Side-chain requirements of a minibinder for a eukaryotic RNA helicase

The target is a eukaryotic RNA helicase, possibly represented here by a single domain. Its site combines an exposed strand near the N-terminus, a central loop and neighboring helices. Every structure and outcome below is computational, and each verdict comes from a prediction of the interface, not from an assay.

Target sequence: MRDPAKILVKKEELTLQGITQFYVDVRQANWKFGTICDLYKTISVTQCLIFCNKKEDVEDIAKQMLEKDFVVYKMHGETEPREREQIIRMFRKGKARVLITTDLLSRGIDVGDIRLVINYDLPQKKESYIHRIGRSGRFGIKPVAINFVTEEDFSILKDIQTFYSTQIEEMPGNIADYL

Starting binder, 94 residues: SKAKELYEYIKENGLEFSRDGEEDMSFDDFASLFSSDDEVYAVLQVIESIIEEVEKEKDNKSFLYNIEASGYWFPLLFIKMNGEYSKTLNVTKQ

A model of the two together, with the target as the first chain:
């Protein structure tokens, strides 16, 4: 006897409405790591997702941060499903506060209330932007997005603003007041 | 087959099928995820039904539908923004 096939569907609306969006001009890609380290004390007081475009960069950045005694977790497409579930559970419970990931996580996985999203790498496709940051908070809390932008990335940033009819302002010195 | 005809119809109407970032998924690749033609057809009917529902939505709304079947996720992303409309499906193994 065969069990009947099951097809389960979940729907979620994605929106940039109510999301405060900033950029940081890092000038060159090799300044990104120093920039994230300078921000760590601020970002670690809240639950934060850090998006990279490549799994190799997720591994490298997480390794370097751990070598500096920063508490971070990592996830990407080659992370074992059981390990992935455990990391997500720890993140939801607040035991893990900083998660570095690729776009795998943005594919509808619910990691709980996110107060801060950092695009360490701007997404190559503009559709990924709303996928990363456009999730509505379940408790009415509006997340903040911070985008690292190299000189080459400013045209991409402008395209994102135009496509979504949104504004991405330069990050203020008092970023902690927005978190 | 009915399943192949529906797949091609959906693809011709603008749904981009991909797997783990690999674009241009063929029908044979899609069908191989399932144990029977009936399962393939059932999932495609769900996809078509979702597309029809989203077609009725106003501009400047975006949706993620996550379909679970046969040990896979089929996240289906619709971006309706400023007169542009994209729809993509990206298969991911659970």
């Amino acid at each position: 006897m065969r069990d009947p096939a099951k097809i389960l569907v979940k729907k979620e609306e994605l929106t940039l409405q109510g999301i405060t969006q900033f950029y940081v001009d890092v000038r060159q890609a090799n300044w990104k790591f120093g920039t994230i380290c300078d921000l760590y004390k601020t970002i670690s007081v809240t639950q934060c997702l850090i998006f990279c475009n490549k799994k190799e960069d997720v591994e490298d950045i997480a390794k370097q941060m751990l070598e500096k005694d920063f508490v971070v977790y990592k996830m990407h497409g080659e992370t074992e499903p059981r390990e992935r579930e455990q990391i997500i559970r720890m993140f939801r419970k607040g035991k893990a506060r900083v998660l570095i990931t690729t776009d795998l996580l943005s594919r509808g996985i619910d990691v709980g209330d996110i107060r801060l999203v950092i695009n360490y790498d701007l997404p190559q496709k503009k559709e990924s932007y709303i996928h990363r940051i456009g999730r509505s908070g379940r408790f009415g809390i509006k997340p903040v997005a911070i985008n690292f932008v190299t000189e080459e990335d400013f045209s991409i940033l402008k395209d994102i603003q135009t496509f979504y009819s949104t504004q991405i302002e330069e990050m203020p010195g008092n970023i902690a007041d927005y978190l | 087959s009915k399943a192949k005809e529906l797949y091609e119809y959906i693809k011709e109407n603008g749904l981009e099928f991909s797997r783990d970032g690999e674009e241009d998924m063929s029908f044979d690749d899609f069908a191989s995820l399932f144990s029977s033609d009936d399962e393939v057809y059932a999932v495609l009917q769900v996809i078509e039904s979702i597309i029809e529902e989203v077609e009725k939505e106003k501009d400047n709304k975006s949706f993620l539908y996550n379909i679970e079947a046969s040990g896979y996720w089929f996240p289906l992303l619709f971006i309706k923004m400023n007169g542009e409309y994209s729809k993509t499906l990206n298969v991911t193994k659970q």

The binder's third strand pairs with the target strand running from Leu8 to Leu14, while its third helix covers target Ala5 and Ile7. Its fourth and fifth strands face the target's Arg107 loop and the helices bearing Glu127, His131 and Phe163. Each candidate edits the binder and is compared with the baseline, the best design so far.

The first candidate combines p.Ser62Ala and p.Met81Gln, and is favored by the calculation. Ala62, in the third strand, keeps the serine's backbone hydrogen bond with target Leu14 and adds packing against it, as suits a small nonpolar side chain. Gln81, in the fourth strand, still rests on target Phe163 and Tyr164, but its amide also bonds to the Phe163 backbone, which methionine's side chain did not. Either edit could account for the gain, and both enter the baseline.

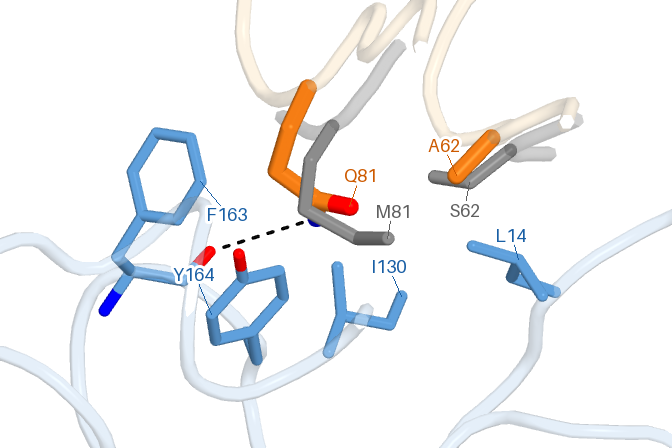
Edits p.Ser62Ala and p.Met81Gln beside target Leu14, Phe163 and Tyr164, with old side chains gray, new ones orange and target residues blue. Dashes in these pictures mark polar contacts in a single prediction; only those that persist from model to model count as bonds in the text.

The calculation disfavors p.Asp20Ala with p.Gly21Met and p.Glu57Ser. All lie in loops. Ala20 gives up a marginal contact with target Arg107, and Met21 only grazes target Asp103 and Ser128. Ser57 cannot keep the glutamate's salt bridge to target Lys11, a plausible cost, although binder Asn82 also loses its bond to the target Phe163 backbone.

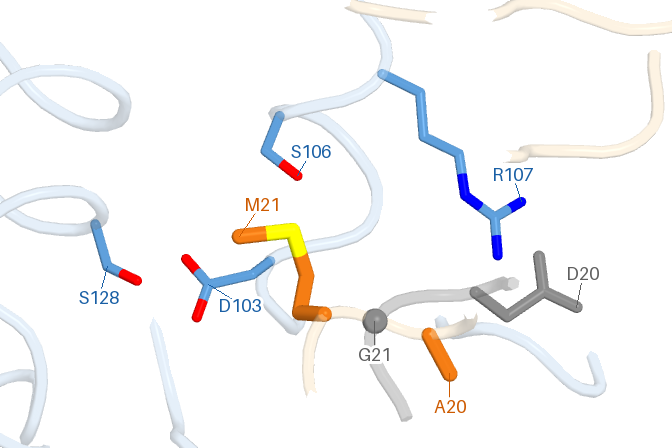
Edits p.Gly21Met and p.Asp20Ala with target Asp103, Arg107 and Ser128.

Together, p.Glu68Leu, p.Ile79Tyr and p.Glu84Gly are strongly disfavored. In the baseline, Glu68 pairs through its backbone with target Leu8, Ile79 packs against target Glu127, Ile130 and Phe163, and Glu84 leans on Phe163. The candidate has no reliable placement, so its contacts are unknown. Tyrosine may be too large for the space at 79, and glycine may loosen the fifth strand.

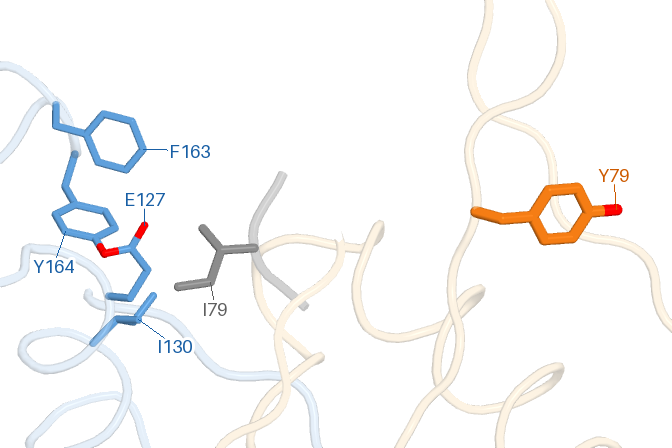
Edit p.Ile79Tyr, laid onto the baseline pose, with target Glu127, Ile130, Phe163 and Tyr164.

A candidate carrying p.Tyr65Trp, p.Asn82Phe and p.Thr92Asp is disfavored. Trp65 still packs on target Lys11 but lacks the tyrosine's hydrogen bond to it. Phe82, in a loop, trades a hydrogen bond to the target Phe163 backbone for a glancing contact with target Ser165. Residue 92, in the fifth strand, shifts from target Arg107 to Leu104. The lost bonds, along with reduced packing on the target helices, may explain the decline.

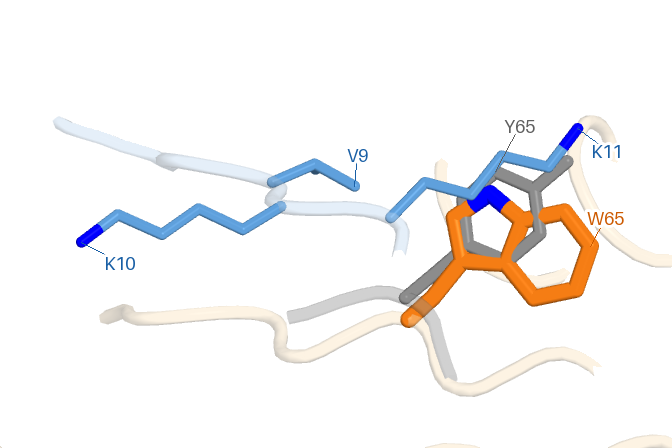
Edit p.Tyr65Trp with target Val9, Lys10 and Lys11.

The calculation is essentially indifferent to p.Glu39Asp with p.Thr88Ser. The shorter acid in the third helix still touches target Ala5, and neither side chain at 88 makes a lasting contact. These conservative edits are not carried forward.

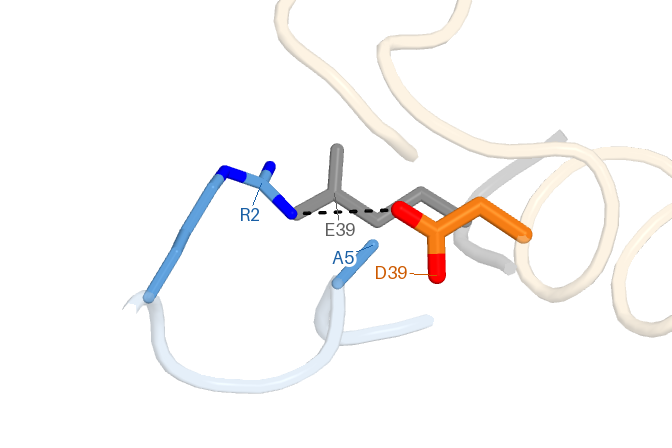
Edit p.Glu39Asp with target Arg2 and Ala5.

The edits p.Val43Ala, p.Ala62Lys and p.Gln81Leu are heavily disfavored as a set. No dependable pose emerges, but each alters an existing contact. Alanine offers target Ile7 less surface than Val43 does, lysine brings a long charged chain beside target Leu14, and leucine cannot reproduce the Gln81 side-chain bond to target Phe163. Their separate costs are unresolved.

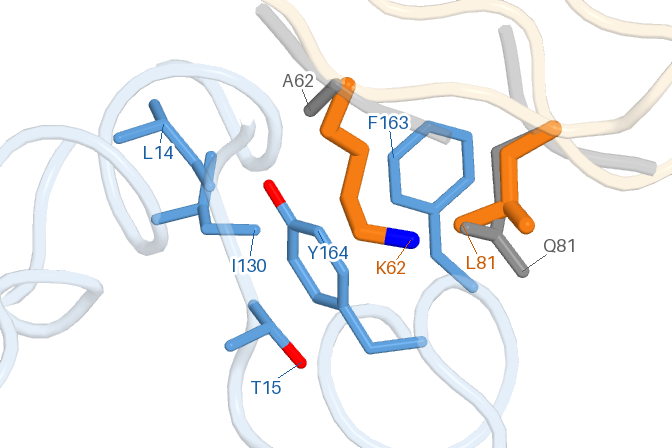
Edits p.Ala62Lys and p.Gln81Leu with target Leu14, Thr15, Phe163 and Tyr164.

Pairing p.Lys61Asn with p.Thr92Gln gives a candidate that the calculation disfavors. Lys61, in the third strand, forms a salt bridge with target Glu13, whereas the shorter, neutral asparagine makes no steady contact. Gln92 keeps the threonine's packing on target Arg107 and adds a hydrogen bond. That addition apparently cannot offset the lost charge pair and the hydrogen bonds lost from binder Tyr65 and Asn82.

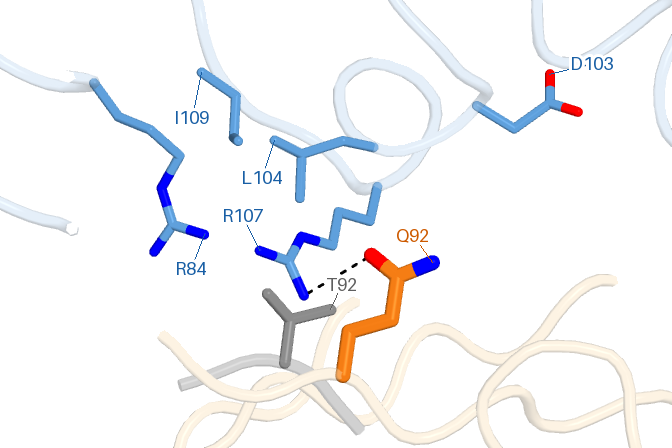
Edit p.Thr92Gln with target Asp103, Leu104 and Arg107.

With p.Ala62Leu, p.Tyr65Asn and p.Gln94Asn, the design is strongly disfavored. The binder can no longer be placed with confidence. Gln94 only brushes target Pro81 and Arg84 in the baseline, so suspicion falls on the paired strand, where asparagine removes the ring lying against target Lys11 and leucine may crowd target Leu14. Both larger replacements for Ala62 thus accompany severe losses, though neither is tested alone.

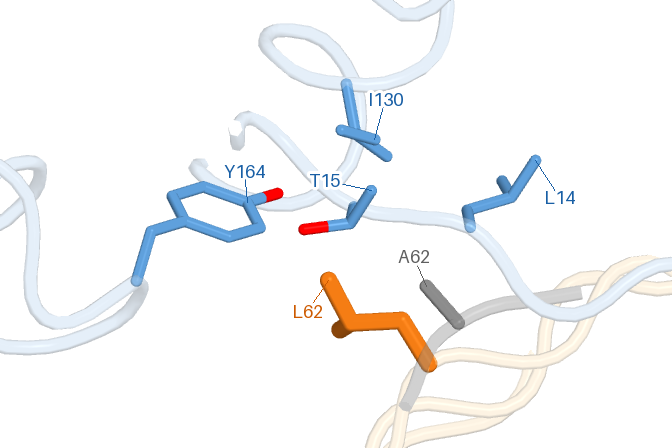
Edit p.Ala62Leu with target Leu14, Thr15, Ile130 and Tyr164.

The combination of p.Ala42Leu and p.Leu64Lys is disfavored. Leu42, in the third helix, turns a faint contact with target Ile7 into real packing, although binder Glu39 leaves target Ala5. Lys64 retains the backbone pairing with target Glu12 and the packing on Leu14, and adds a salt bridge to Glu12, but loses the leucine's contact with target His131. A nonpolar side chain may suit the space between Leu14 and His131 better than a charged one.

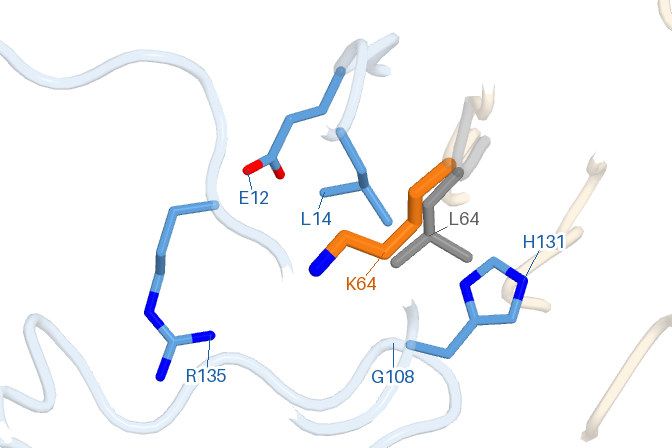
Edit p.Leu64Lys with target Glu12, Leu14 and His131.

For p.Trp73Ser with p.Asn90Lys, the calculation returns an unfavorable verdict. Trp73, in the fourth strand, covers target Gly108 and Ile109, which the small serine no longer holds. Asn90 packs on target Arg107, while Lys90 only skims target Asp103 and Leu105, perhaps repelled by the arginine. Both edits remove packing from the same loop.

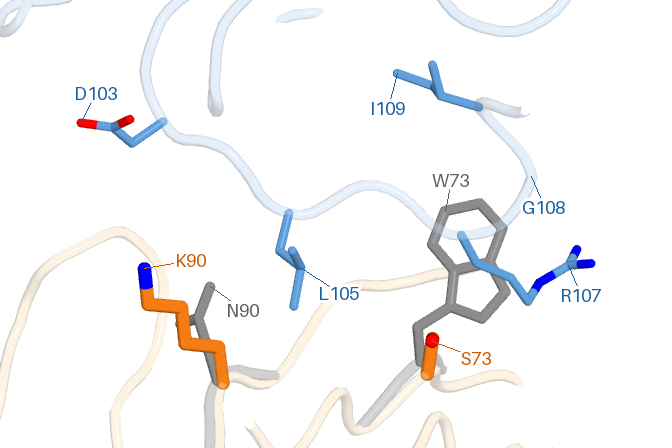
Edits p.Asn90Lys and p.Trp73Ser with target Asp103, Leu105, Arg107, Gly108 and Ile109.

The candidate bearing p.Asp20Asn and p.Trp73Phe is disfavored. Asn20 loses the aspartate's slight contact with target Arg107. Phe73 packs on that arginine instead of Gly108 and Ile109, and other contacts are both gained and lost. Since neither serine nor phenylalanine keeps the original packing, tryptophan's broad double ring appears better matched to this loop.

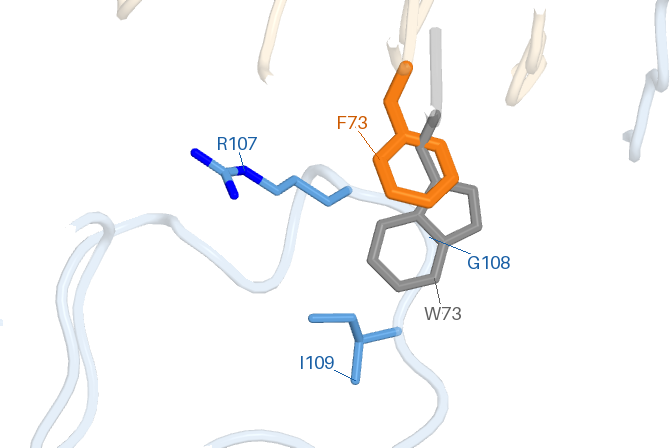
Edit p.Trp73Phe with target Arg107, Gly108 and Ile109.

The calculation weighs heavily against p.Tyr65Arg with p.Thr92Leu. Without a trustworthy pose, only the baseline contacts offer clues. Arginine replaces a ring that packs on and bonds to target Lys11 with a like charge, and leucine adds bulk where Thr92 meets target Arg107. Every replacement tried at either position belongs to a disfavored candidate, always alongside other edits.

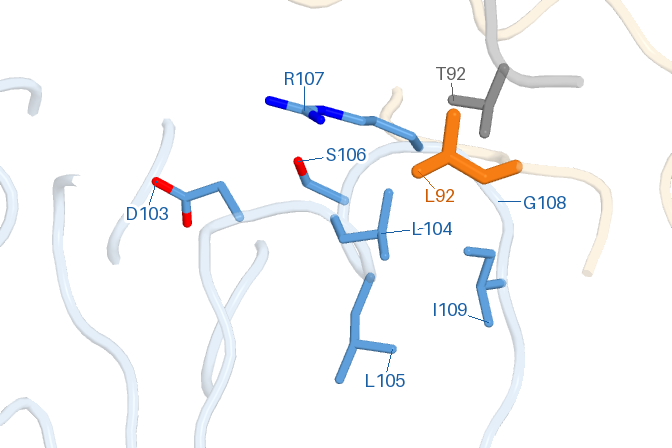
Edit p.Thr92Leu, laid onto the baseline pose, with target Leu104, Ser106 and Arg107.

Introducing p.Phe63Tyr, p.Ile79Leu and p.Ser86Pro is disfavored. Tyr63 packs on target Lys11 and Glu13 as phenylalanine does, Leu79 keeps the isoleucine's partners and adds target Tyr164, and Pro86 sits more closely against target Glu127 than serine. These contacts do not explain the result. Proline, lacking a backbone amide hydrogen, may disturb the fifth strand.

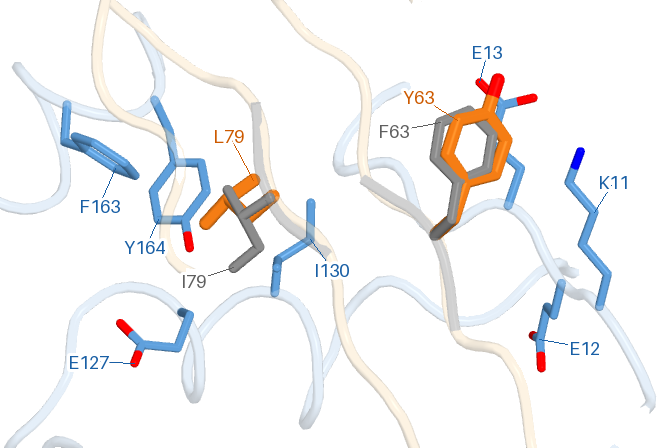
Edits p.Ile79Leu and p.Phe63Tyr with target Lys11, Glu13, Glu127, Ile130, Phe163 and Tyr164.

The set p.Glu48Lys, p.Phe63Leu and p.Pro75Asp is favored by the calculation. Residue 48, in the third helix, has no steady target contact before or after, and Leu63 preserves the packing on target Lys11 and Glu13. Pro75, in the fourth strand, only rests on target Arg107 and Gly108, whereas Asp75 hydrogen bonds to target Ser106, His131 and the Arg107 backbone. Packing along the paired strand also extends, though several contacts lapse, including the bond from binder Tyr65 to target Lys11. The polar network, perhaps helped by removing a strand proline, is a plausible cause, but no candidate isolates it. All three edits join the baseline.

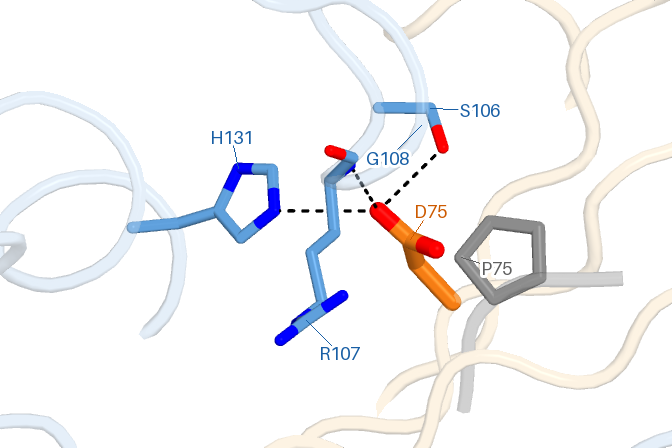
Edit p.Pro75Asp with target Ser106, Arg107, Gly108 and His131.

With p.Glu16Met and p.Lys61Arg, the outcome is about unchanged. Met16, in the first strand, forfeits the glutamate's salt bridge to target Lys125 and hardly reaches it. Arg61 forms a salt bridge with target Glu13, against which Lys61 only packs in the current baseline. The two effects may cancel, and neither edit is retained.

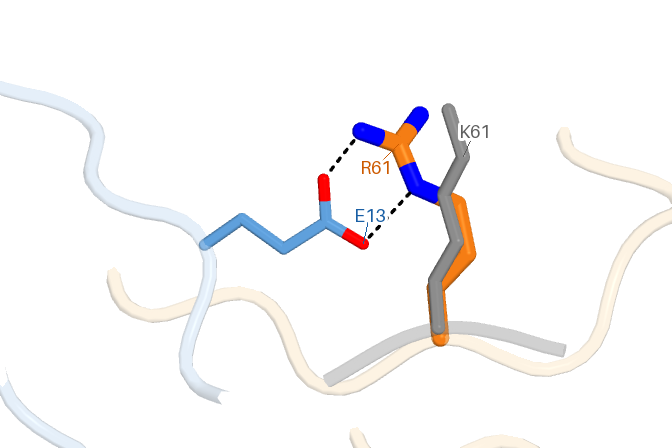
Edit p.Lys61Arg with target Glu13.

The best design therefore carries p.Glu48Lys, p.Ser62Ala, p.Phe63Leu, p.Pro75Asp and p.Met81Gln. It is favored over the start and has a confidently predicted interface, although whether it binds is unknown.

Final binder: SKAKELYEYIKENGLEFSRDGEEDMSFDDFASLFSSDDEVYAVLQVIKSIIEEVEKEKDNKALLYNIEASGYWFDLLFIKQNGEYSKTLNVTKQ

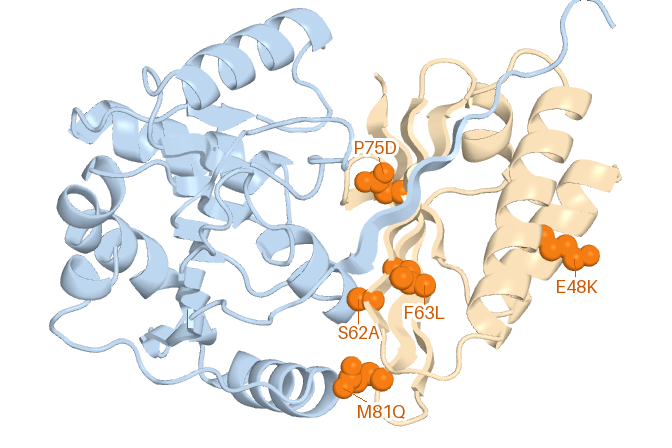
The final complex, with the target pale blue, the binder pale orange and side chains differing from the start as orange spheres.

Against this target, the predictions favor backbone pairing from binder positions 62, 64, 66 and 68 to target Leu14, Glu12, Lys10 and Leu8. Along that strand they favor a long basic side chain at 61 near target Glu13, a small alanine at 62, leucines at 63 and 64, and tyrosine at 65 against target Lys11. Binder Val43 and Val46 supply nonpolar cover for target Ile7. At the target's Ser106 to Ile109 loop, the preferred arrangement is a broad tryptophan at 73, a hydrogen-bonding aspartate at 75 that also reaches His131, and a compact threonine at 92. Binder Ile79 and Gln81 pack on target Phe163.

With the caveat that edits are only assessed in groups, the predictions argue against bulk at 62, large aromatics at 79, positive charge at 64 or 65, smaller side chains at 73 and proline in the contacting strands. They also suggest that a new salt bridge or hydrogen bond need not improve a design when established contacts are given up alongside it.